The target was a cyanobacterial FHA domain protein.

Target sequence: MLNLPPSNNSGDRALQFLKSYPAISRSLLLDCGHDIDKISTLVEPILEAPKRCAASYYIQAVTTGRTAFLTTNLPSPNQAQLTAIASTWLIGRSRNCAIEFPHPSVSRCHAVIGHSPSEGFYLMDVGSSNGTFLNGEQLPVLERRSLEDGNSIAFSHLPVEFFVVSMKDGFTDWGETTCAG

Starting nanobody, numbered sequentially along the chain: QVQLVETGGGLVQTGGSLRLSCKASGRTSNTYGYGWFRQAPGKERDFVAKIKVISGSTTYADSVKGRFTISRDNASNMVYLLMNNLKPEDTAVYYCAARSRLPYYRGYIGEKDYWGQGTQVTVSS

Modelled complex:
Amino acid sequence: MLNLPPSNNSGDRALQFLKSYPAISRSLLLDCGHDIDKISTLVEPILEAPKRCAASYYIQAVTTGRTAFLTTNLPSPNQAQLTAIASTWLIGRSRNCAIEFPHPSVSRCHAVIGHSPSEGFYLMDVGSSNGTFLNGEQLPVLERRSLEDGNSIAFSHLPVEFFVVSMKDGFTDWGETTCAG
Amino acid sequence: QVQLVETGGGLVQTGGSLRLSCKASGRTSNTYGYGWFRQAPGKERDFVAKIKVISGSTTYADSVKGRFTISRDNASNMVYLLMNNLKPEDTAVYYCAARSRLPYYRGYIGEKDYWGQGTQVTVSS
């Protein structure tokens, strides 16, 4: 099942990730056809996000198309963590949330991020006291809005950057011209 | 930054063989794969072969299948193209290429291709 990659830094990190997160790894291996190159393209952004986003909160969605999970530095900017694989993730001050954000201005059940293969990622306010904002505009309660890579979210007034990592094999385009389009 | 230097080009008779070498150096840890391209005078640069770094999976242009073999030595960061049964239409400048992920691209994975300076292969009748 798992291939041990040769002495390659990128392959070693992907392998270590698979060993460290066995519940996620099973789905990644299945969805990526046991292609460790594809798995590495999902894993590297996860490992680099803490350095890239050291001065801000982020939520980074990771998807193979069928499988999705979130990574985040909430509530601690210096420590990344992962959610379980799911189709919806509750965000709020409650310890029962998939992402706990224990700031007093954040509602116990504040917002949901969701994912489906047909719709992609979305954001929905679920009755927050201080509002959920997408790119500066407040969401109406219980209305879904599409989430795109690079979107800016705020729970109350607390900004969180949103990023998407999807499985993409840009390497398959070799066989064409060498010029960028 | 990745630097690529090709060697091994030269003049060879039809039906002959050559092995091109490409030394990859610099920040290679983020490289997905390597490839060979070729450009004949007055023509566009054409894909020849590619190899993925982690899996070793290879892909070839139809025109070279069965004649050319791409390989890689992970320990030395060398990429090779073994060219057998060479034909005059294989005459070209051959370029080594690398495709790498750019972890500093805002919001998601960016990619960048790196190119060598090329090595001339001439196949005479």
């Amino acid at each position: 099942m798992l291939n041990l990659p040769p002495s390659n830094n990128s392959g070693d990190r992907a392998l270590q990730f698979l060993k460290s997160y066995p519940a996620i790894s099973r789905s990644l291996l299945l969805d990526c056809g046991h292609d460790i190159d594809k798995i590495s393209t999902l894993v590297e952004p996860i490992l680099e996000a803490p350095k890239r986003c050291a001065a801000s909160y982020y939520i980074q969605a990771v998807t193979t198309g069928r499988t999705a999970f979130l990574t985040t530095n909430l509530p601690s900017p210096n420590q990344a963590q992962l959610t379980a694989i799911a189709s919806t993730w509750l965000i709020g001050r409650s310890r029962n949330c998939a992402i706990e954000f224990p700031h007093p201005s954040v509602s116990r059940c504040h917002a949901v991020i969701g994912h489906s293969p047909s719709e992609g990622f979305y954001l929905m306010d679920v009755g927050s006291s201080n509002g959920t904002f997408l790119n500066g505009e407040q969401l109406p309660v219980l209305e879904r809005r599409s989430l795109e890579d690079g979107n800016s979210i705020a729970f109350s007034h607390l900004p969180v950057e949103f990023f998407v990592v999807s499985m993409k094999d840009g390497f398959t385009d070799w066989g064409e011209t060498t010029c960028a389009g | 930054q990745v630097q690529l230097v090709e060697t091994g080009g030269g003049l060879v008779q039809t039906g002959g063989s050559l092995r091109l070498s490409c030394k990859a150096s610099g920040r290679t840890s983020n490289t997905y794969g390597y490839g060979w391209f070729r450009q004949a005078p007055g023509k566009e640069r054409d894909f020849v072969a590619k190899i993925k770094v982690i899996s070793g999976s290879t892909t070839y242009a139809d025109s070279v299948k069965g004649r050319f073999t791409i390989s890689r030595d992970n320990a030395s960061n060398m990429v090779y193209l073994l060219m057998n049964n060479l034909k005059p239409e294989d005459t070209a400048v051959y370029y080594c290429a690398a495709r790498s992920r750019l972890p500093y691209y805002r919001g998601y994975i960016g990619e960048k291709d790196y190119w060598g300076q090329g090595t001339q292969v001439t196949v005479s009748s």

All structures and outcomes here reflect a computed view of the interface, not laboratory measurement.

The first design carried Arg101Ser, in CDR3 of the binder, where the arginine had packed against target Glu44. Predicted affinity decreased, and the starting sequence remained the parent. No reliable binding mode emerged, possibly because serine was too short to reach this acidic stretch of helix.

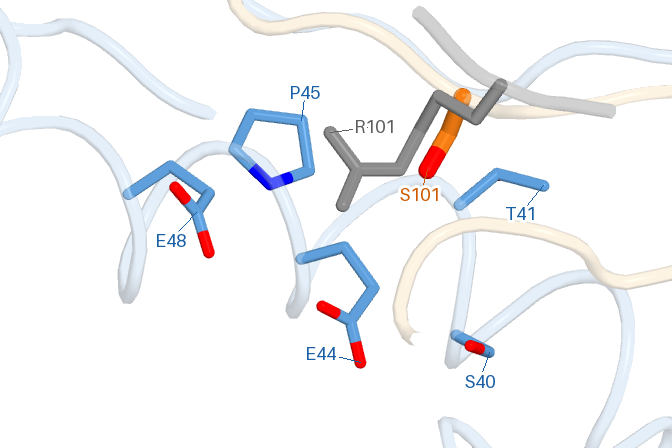
Arg101Ser near target Thr41, Glu44 and Pro45, with the old side chain gray, the new one orange and target residues blue. Here and below, any dashes link polar atoms that lie close in one sampled model; the discussion ignores those that don't recur across predictions.

Lys50Pro/Tyr108Leu changed a CDR2 lysine that lay against target Phe171 and Trp174, hydrogen-bonding to the Phe171 backbone, and a CDR3 tyrosine that grazed target Asp149 and Val164. The pair was predicted to be damaging, and the binder could not be placed with confidence. Proline cannot donate a hydrogen bond and may have distorted the strand, although neither edit was tested alone.

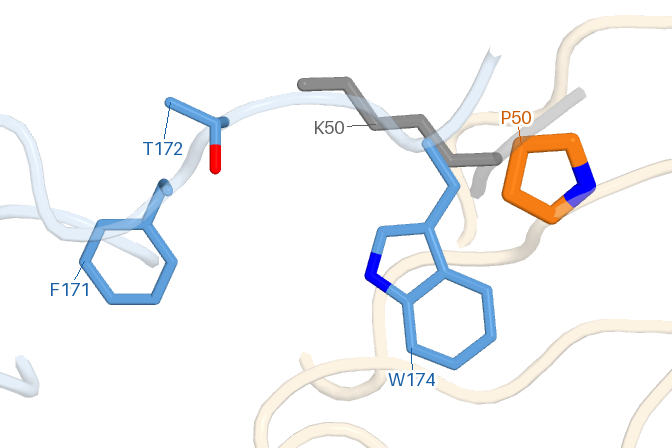
Lys50Pro beside target Phe171, Thr172 and Trp174.

In Gly33Asp/Ser55Thr, the CDR1 glycine had lightly touched target Phe171, and the CDR2 serine had hydrogen-bonded to target Asp37. Predicted affinity decreased, with no dependable pose. Threonine retained a hydroxyl, so added bulk at either site, or new negative charge near target Asp173, was a plausible cause.

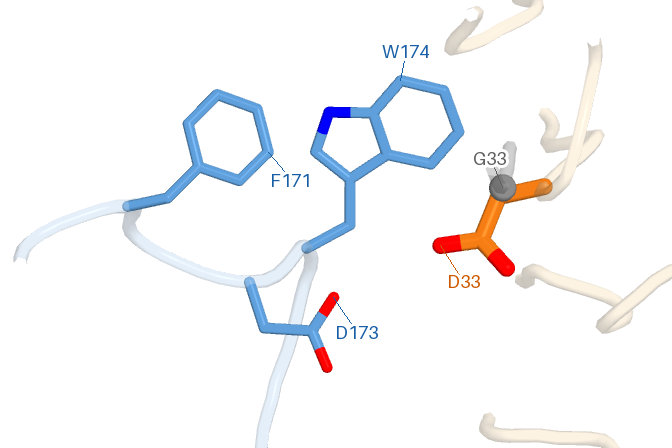
Gly33Asp beside target Phe171, Asp173 and Trp174.

Ala97Asp replaced a small CDR3 residue that packed against target Trp174. The edit was predicted to be damaging and left the complex uncertain. Burying a carboxylate against the indole ring would probably have been costly.

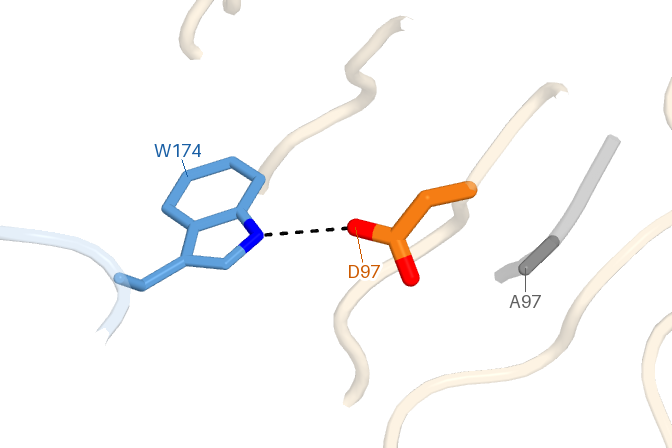
Ala97Asp beside target Trp174.

Ser55Arg revisited the binder's hydrogen-bond partner for target Asp37. Predicted affinity decreased, and no convincing pose was found. Although arginine complements aspartate in charge, this site may have needed a compact side chain.

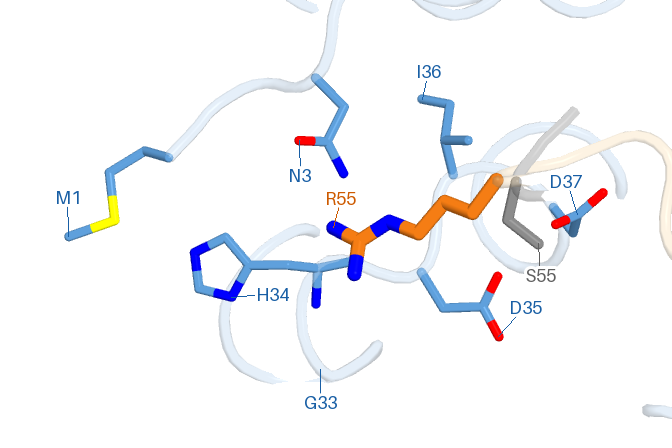
Ser55Arg, overlaid on the parent's pose, near target His34, Asp35, Ile36 and Asp37.

Gly33Tyr put an aromatic ring where the binder's glycine had skimmed target Phe171. This was predicted to be damaging, and the binding mode was unresolved. Together with the aspartate variant, it suggested little room for a side chain here.

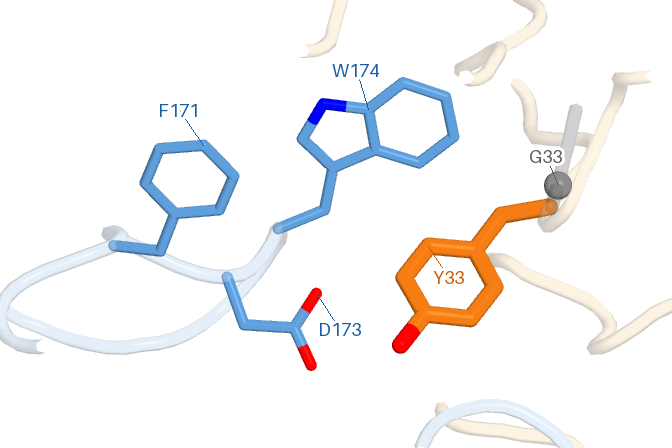
Gly33Tyr beside target Phe171, Asp173 and Trp174.

Arg99Lys/Glu111Met altered two CDR3 residues. The arginine had packed against target Phe171 and Trp174, formed a salt bridge with Asp173 and hydrogen-bonded to the backbone of Gly170, which the glutamate only brushed. Predicted affinity increased, and this design became the parent. In a shifted pose, Lys99 lay against target Phe171, Asp173 and Trp174, and Met111 against Phe171. Binder Tyr32 gained contacts with target Asp35, Asp37 and Lys38, while binder Lys50 and Lys52 left Phe171. Exchanging an acid for a nonpolar chain probably suited that ring, but the two edits were not separated here.

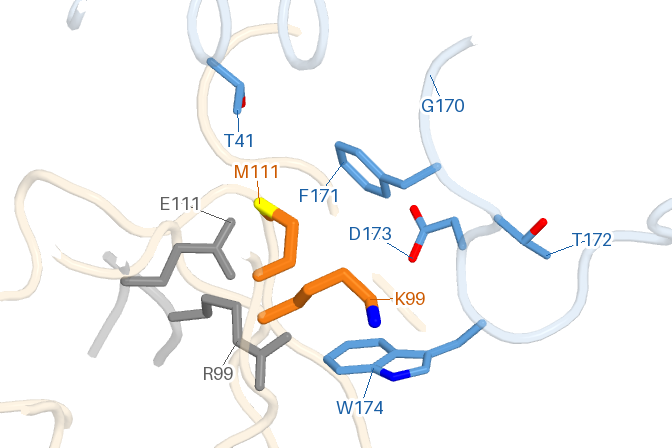
Arg99Lys/Glu111Met among target Gly170, Phe171, Asp173 and Trp174.

Tyr32Trp/Ile109Met changed two well-connected residues. In CDR1, Tyr32 had hydrogen-bonded to target Asp35 and Asp173 and packed against Asp37, Lys38 and Phe171. In CDR3, Ile109 had rested on target Thr41, Leu42, Pro45 and Val165 through Met167, with a main-chain hydrogen bond to Ser166. Predicted affinity decreased sharply, and no credible complex formed. Loss of either the tyrosine hydroxyl or the branched isoleucine's fit could have been responsible.

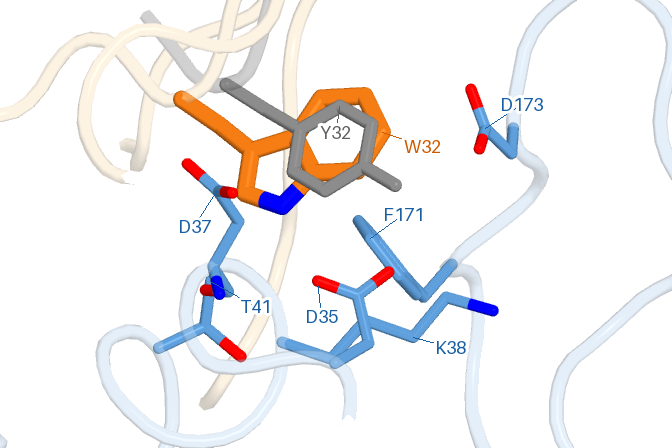
Tyr32Trp among target Asp35, Asp37, Lys38, Phe171 and Asp173.

In Lys99Ile/Asp113Val, the lysine had lain along target Phe171, Asp173 and Trp174, and the CDR3 aspartate had packed against and hydrogen-bonded to Trp174. The combination was predicted to be severely damaging, with no trustworthy pose. Two branched, nonpolar residues may have fitted poorly around the partly polar edge of this target loop.

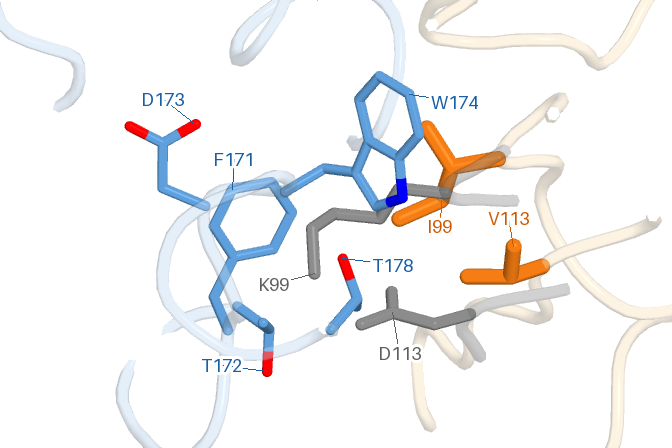
Lys99Ile/Asp113Val near target Phe171, Asp173 and Trp174.

Gly35Gln/Lys99Arg enlarged a CDR1 glycine in marginal contact with target Trp174 and restored arginine at the site facing Phe171, Asp173 and Trp174. Predicted affinity decreased greatly, and the binder's placement became uncertain. Because arginine had been compatible with a defined pose in the starting design, crowding of Trp174 by glutamine was a reasonable suspicion.

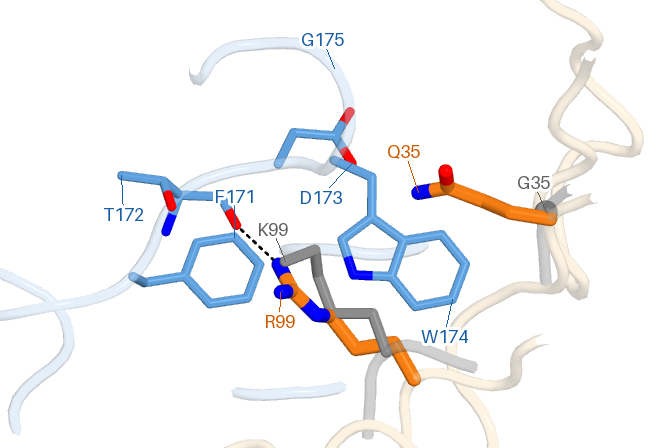
Gly35Gln/Lys99Arg near target Phe171, Asp173, Trp174 and Gly175.

Lys50Ile/Lys52Asn replaced two CDR2 lysines. Lys50 had formed salt bridges with target Asp173 and Glu176 and both packed against Trp174 and bonded to its backbone. Lys52 had paired with target Asp35 and touched Asp37. The design was predicted to be highly damaging and yielded no reliable structure of the complex. Removing two positive charges from an acidic surface was the likely reason.

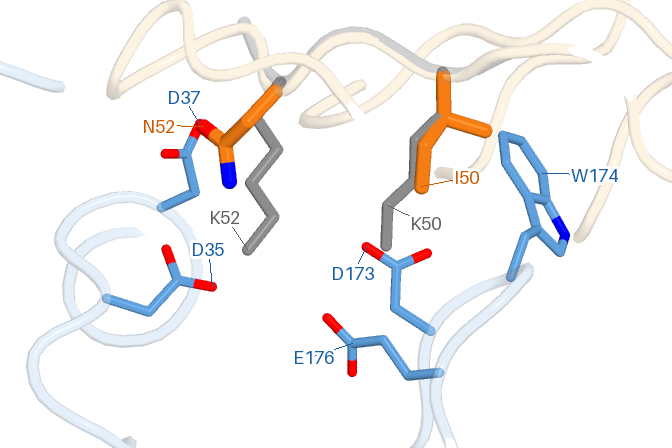
Lys50Ile/Lys52Asn, overlaid on the parent's pose, near target Asp35, Asp37, Asp173, Trp174 and Glu176.

Ile54Leu/Lys99Arg changed a CDR2 isoleucine that contacted target Gly11, Ile36 and Asp37, along with the lysine beside Phe171, Asp173 and Trp174. Predicted affinity decreased. Leu54 kept the same partners, and Arg99 formed a salt bridge with Asp173, but packing was lost between binder Tyr32, Arg101 and Tyr104 and target Asp173, Pro45 and Val165, respectively. Either edit may have nudged the neighboring loops.

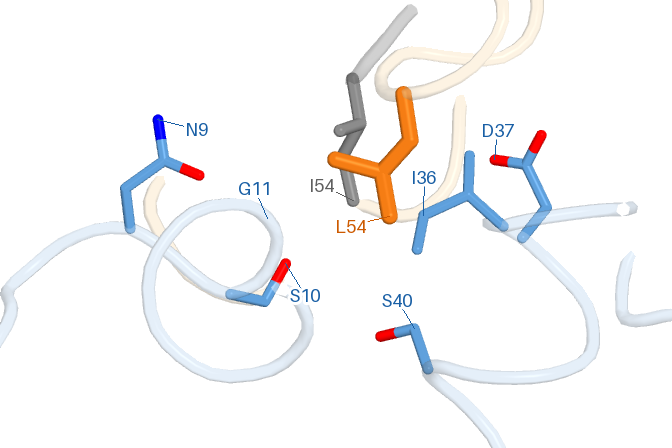
Ile54Leu beside target Gly11, Ile36 and Asp37.

Ala98Val enlarged a CDR3 residue at the fringe of target Trp174. The edit was predicted to be advantageous and was carried into the new parent. Valine was equally peripheral, so direct contact did not explain the gain. Binder Lys52 acquired a salt bridge to target Asp173 and Arg101 a hydrogen bond to Thr41, while Tyr32, Val53 and Ile54 each lost a target contact. Valine may have acted by adjusting the base of CDR3.

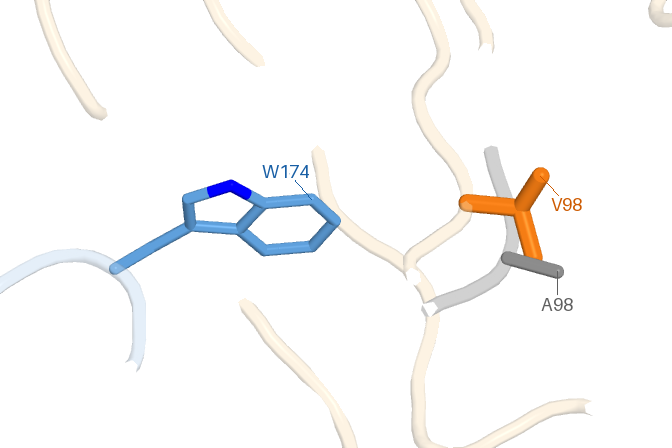
Ala98Val near target Trp174.

In Lys50Arg/Tyr104Leu, the lysine had engaged target Asp173 through a salt bridge and Trp174 through packing and a backbone hydrogen bond. The CDR3 tyrosine had packed against target Pro45 and Val165 and bonded to the backbone of Val164 and Val165. Predicted affinity increased substantially, making this design the parent. Arg50 kept only the Trp174 interactions, and Leu104 only the Pro45 contact. Binder Tyr32 regained its hydrogen bond to target Asp173, and Lys52 and Thr59 packed against Asp173 and Gly175, respectively, although Tyr32 left Lys38 and Asp113 lost its bond to Trp174. The contacts did not readily explain so large a gain, and neither edit could be credited alone.

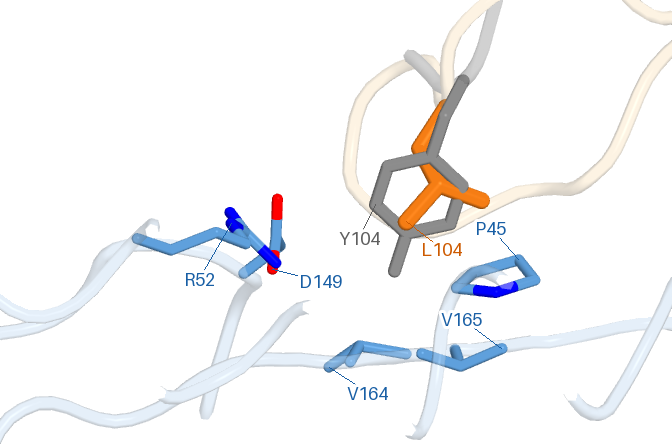
Tyr104Leu near target Pro45, Val164 and Val165.

Tyr32Gly/Ala97Gly removed a ring that packed against target Asp37, Phe171 and Asp173, with a hydrogen bond to the last, and a methyl group that met Trp174. The pair was predicted to be strongly damaging. Gly32 merely grazed Asp37, and Gly97 scarcely reached Trp174. Despite new contacts elsewhere, binder Arg101 lost its bond to target Thr41, and Ile109 left Pro45. The glycines probably left gaps and loosened the loops.

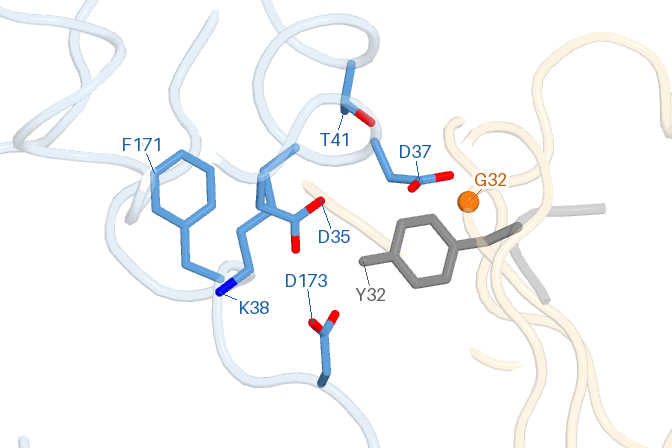
Tyr32Gly near target Asp37, Phe171 and Asp173.

Tyr32Ile/Asp113Ala replaced the same tyrosine, which bridged target Asp37, Phe171 and Asp173, and the aspartate resting against Trp174. Predicted affinity decreased. Ile32 made only glancing contact with target Asp37 and Thr41, and Ala113 with Trp174. Binder Arg101 exchanged its Thr41 hydrogen bond for packing on Pro45, and Tyr108 reached target Lys168. Nonpolar bulk apparently could not replace the tyrosine's reach and hydroxyl, though the alanine may also have contributed.

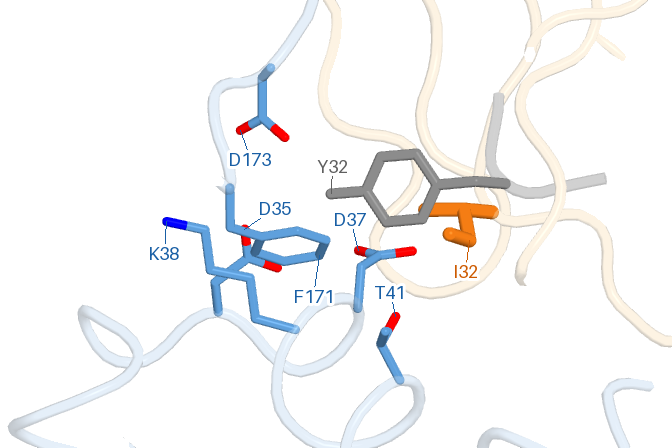
Tyr32Ile near target Asp37, Thr41, Phe171 and Asp173.

The best design overall carried Lys50Arg/Ala98Val/Arg99Lys/Tyr104Leu/Glu111Met. Its interface was modelled with confidence, and its predicted affinity was far above that of the starting nanobody.

Final sequence: QVQLVETGGGLVQTGGSLRLSCKASGRTSNTYGYGWFRQAPGKERDFVARIKVISGSTTYADSVKGRFTISRDNASNMVYLLMNNLKPEDTAVYYCAVKSRLPLYRGYIGMKDYWGQGTQVTVSS

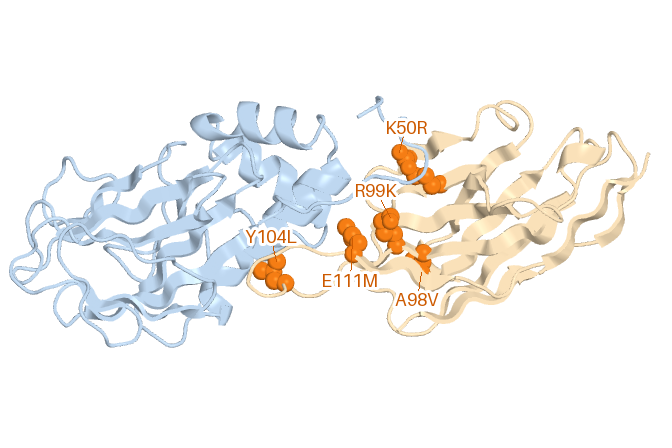
The final complex, with the target pale blue, the binder pale orange and side chains that differ from the start shown as orange spheres.

The predictions favored a binder that enclosed target Trp174 with Phe37, Phe47, Arg50, a small nonpolar Ala97, Lys99 and Asp113, and covered target Phe171 with Tyr32 and Met111. The acidic patch of target Asp35, Asp37 and Asp173 was best met by a positive Lys52, the hydroxyls of Tyr32 and a compact Ser55, and packing from Ile54. On the target's helix and neighboring strand, the favored arrangement placed Arg101 at Thr41, aliphatic Leu104 and Ile109 on Pro45, and the CDR3 main chain in hydrogen bonds with Ser166. Val98 was preferred to alanine at the base of that loop.

The predictions disfavored an acid at binder position 97, a short side chain at 101, and bulk at 33 or 55. Less certainly, because these edits came in pairs, they also argued against enlarging Gly35, replacing Tyr32, Ile109 or Asp113, or removing positive charge from positions 50, 52 and 99.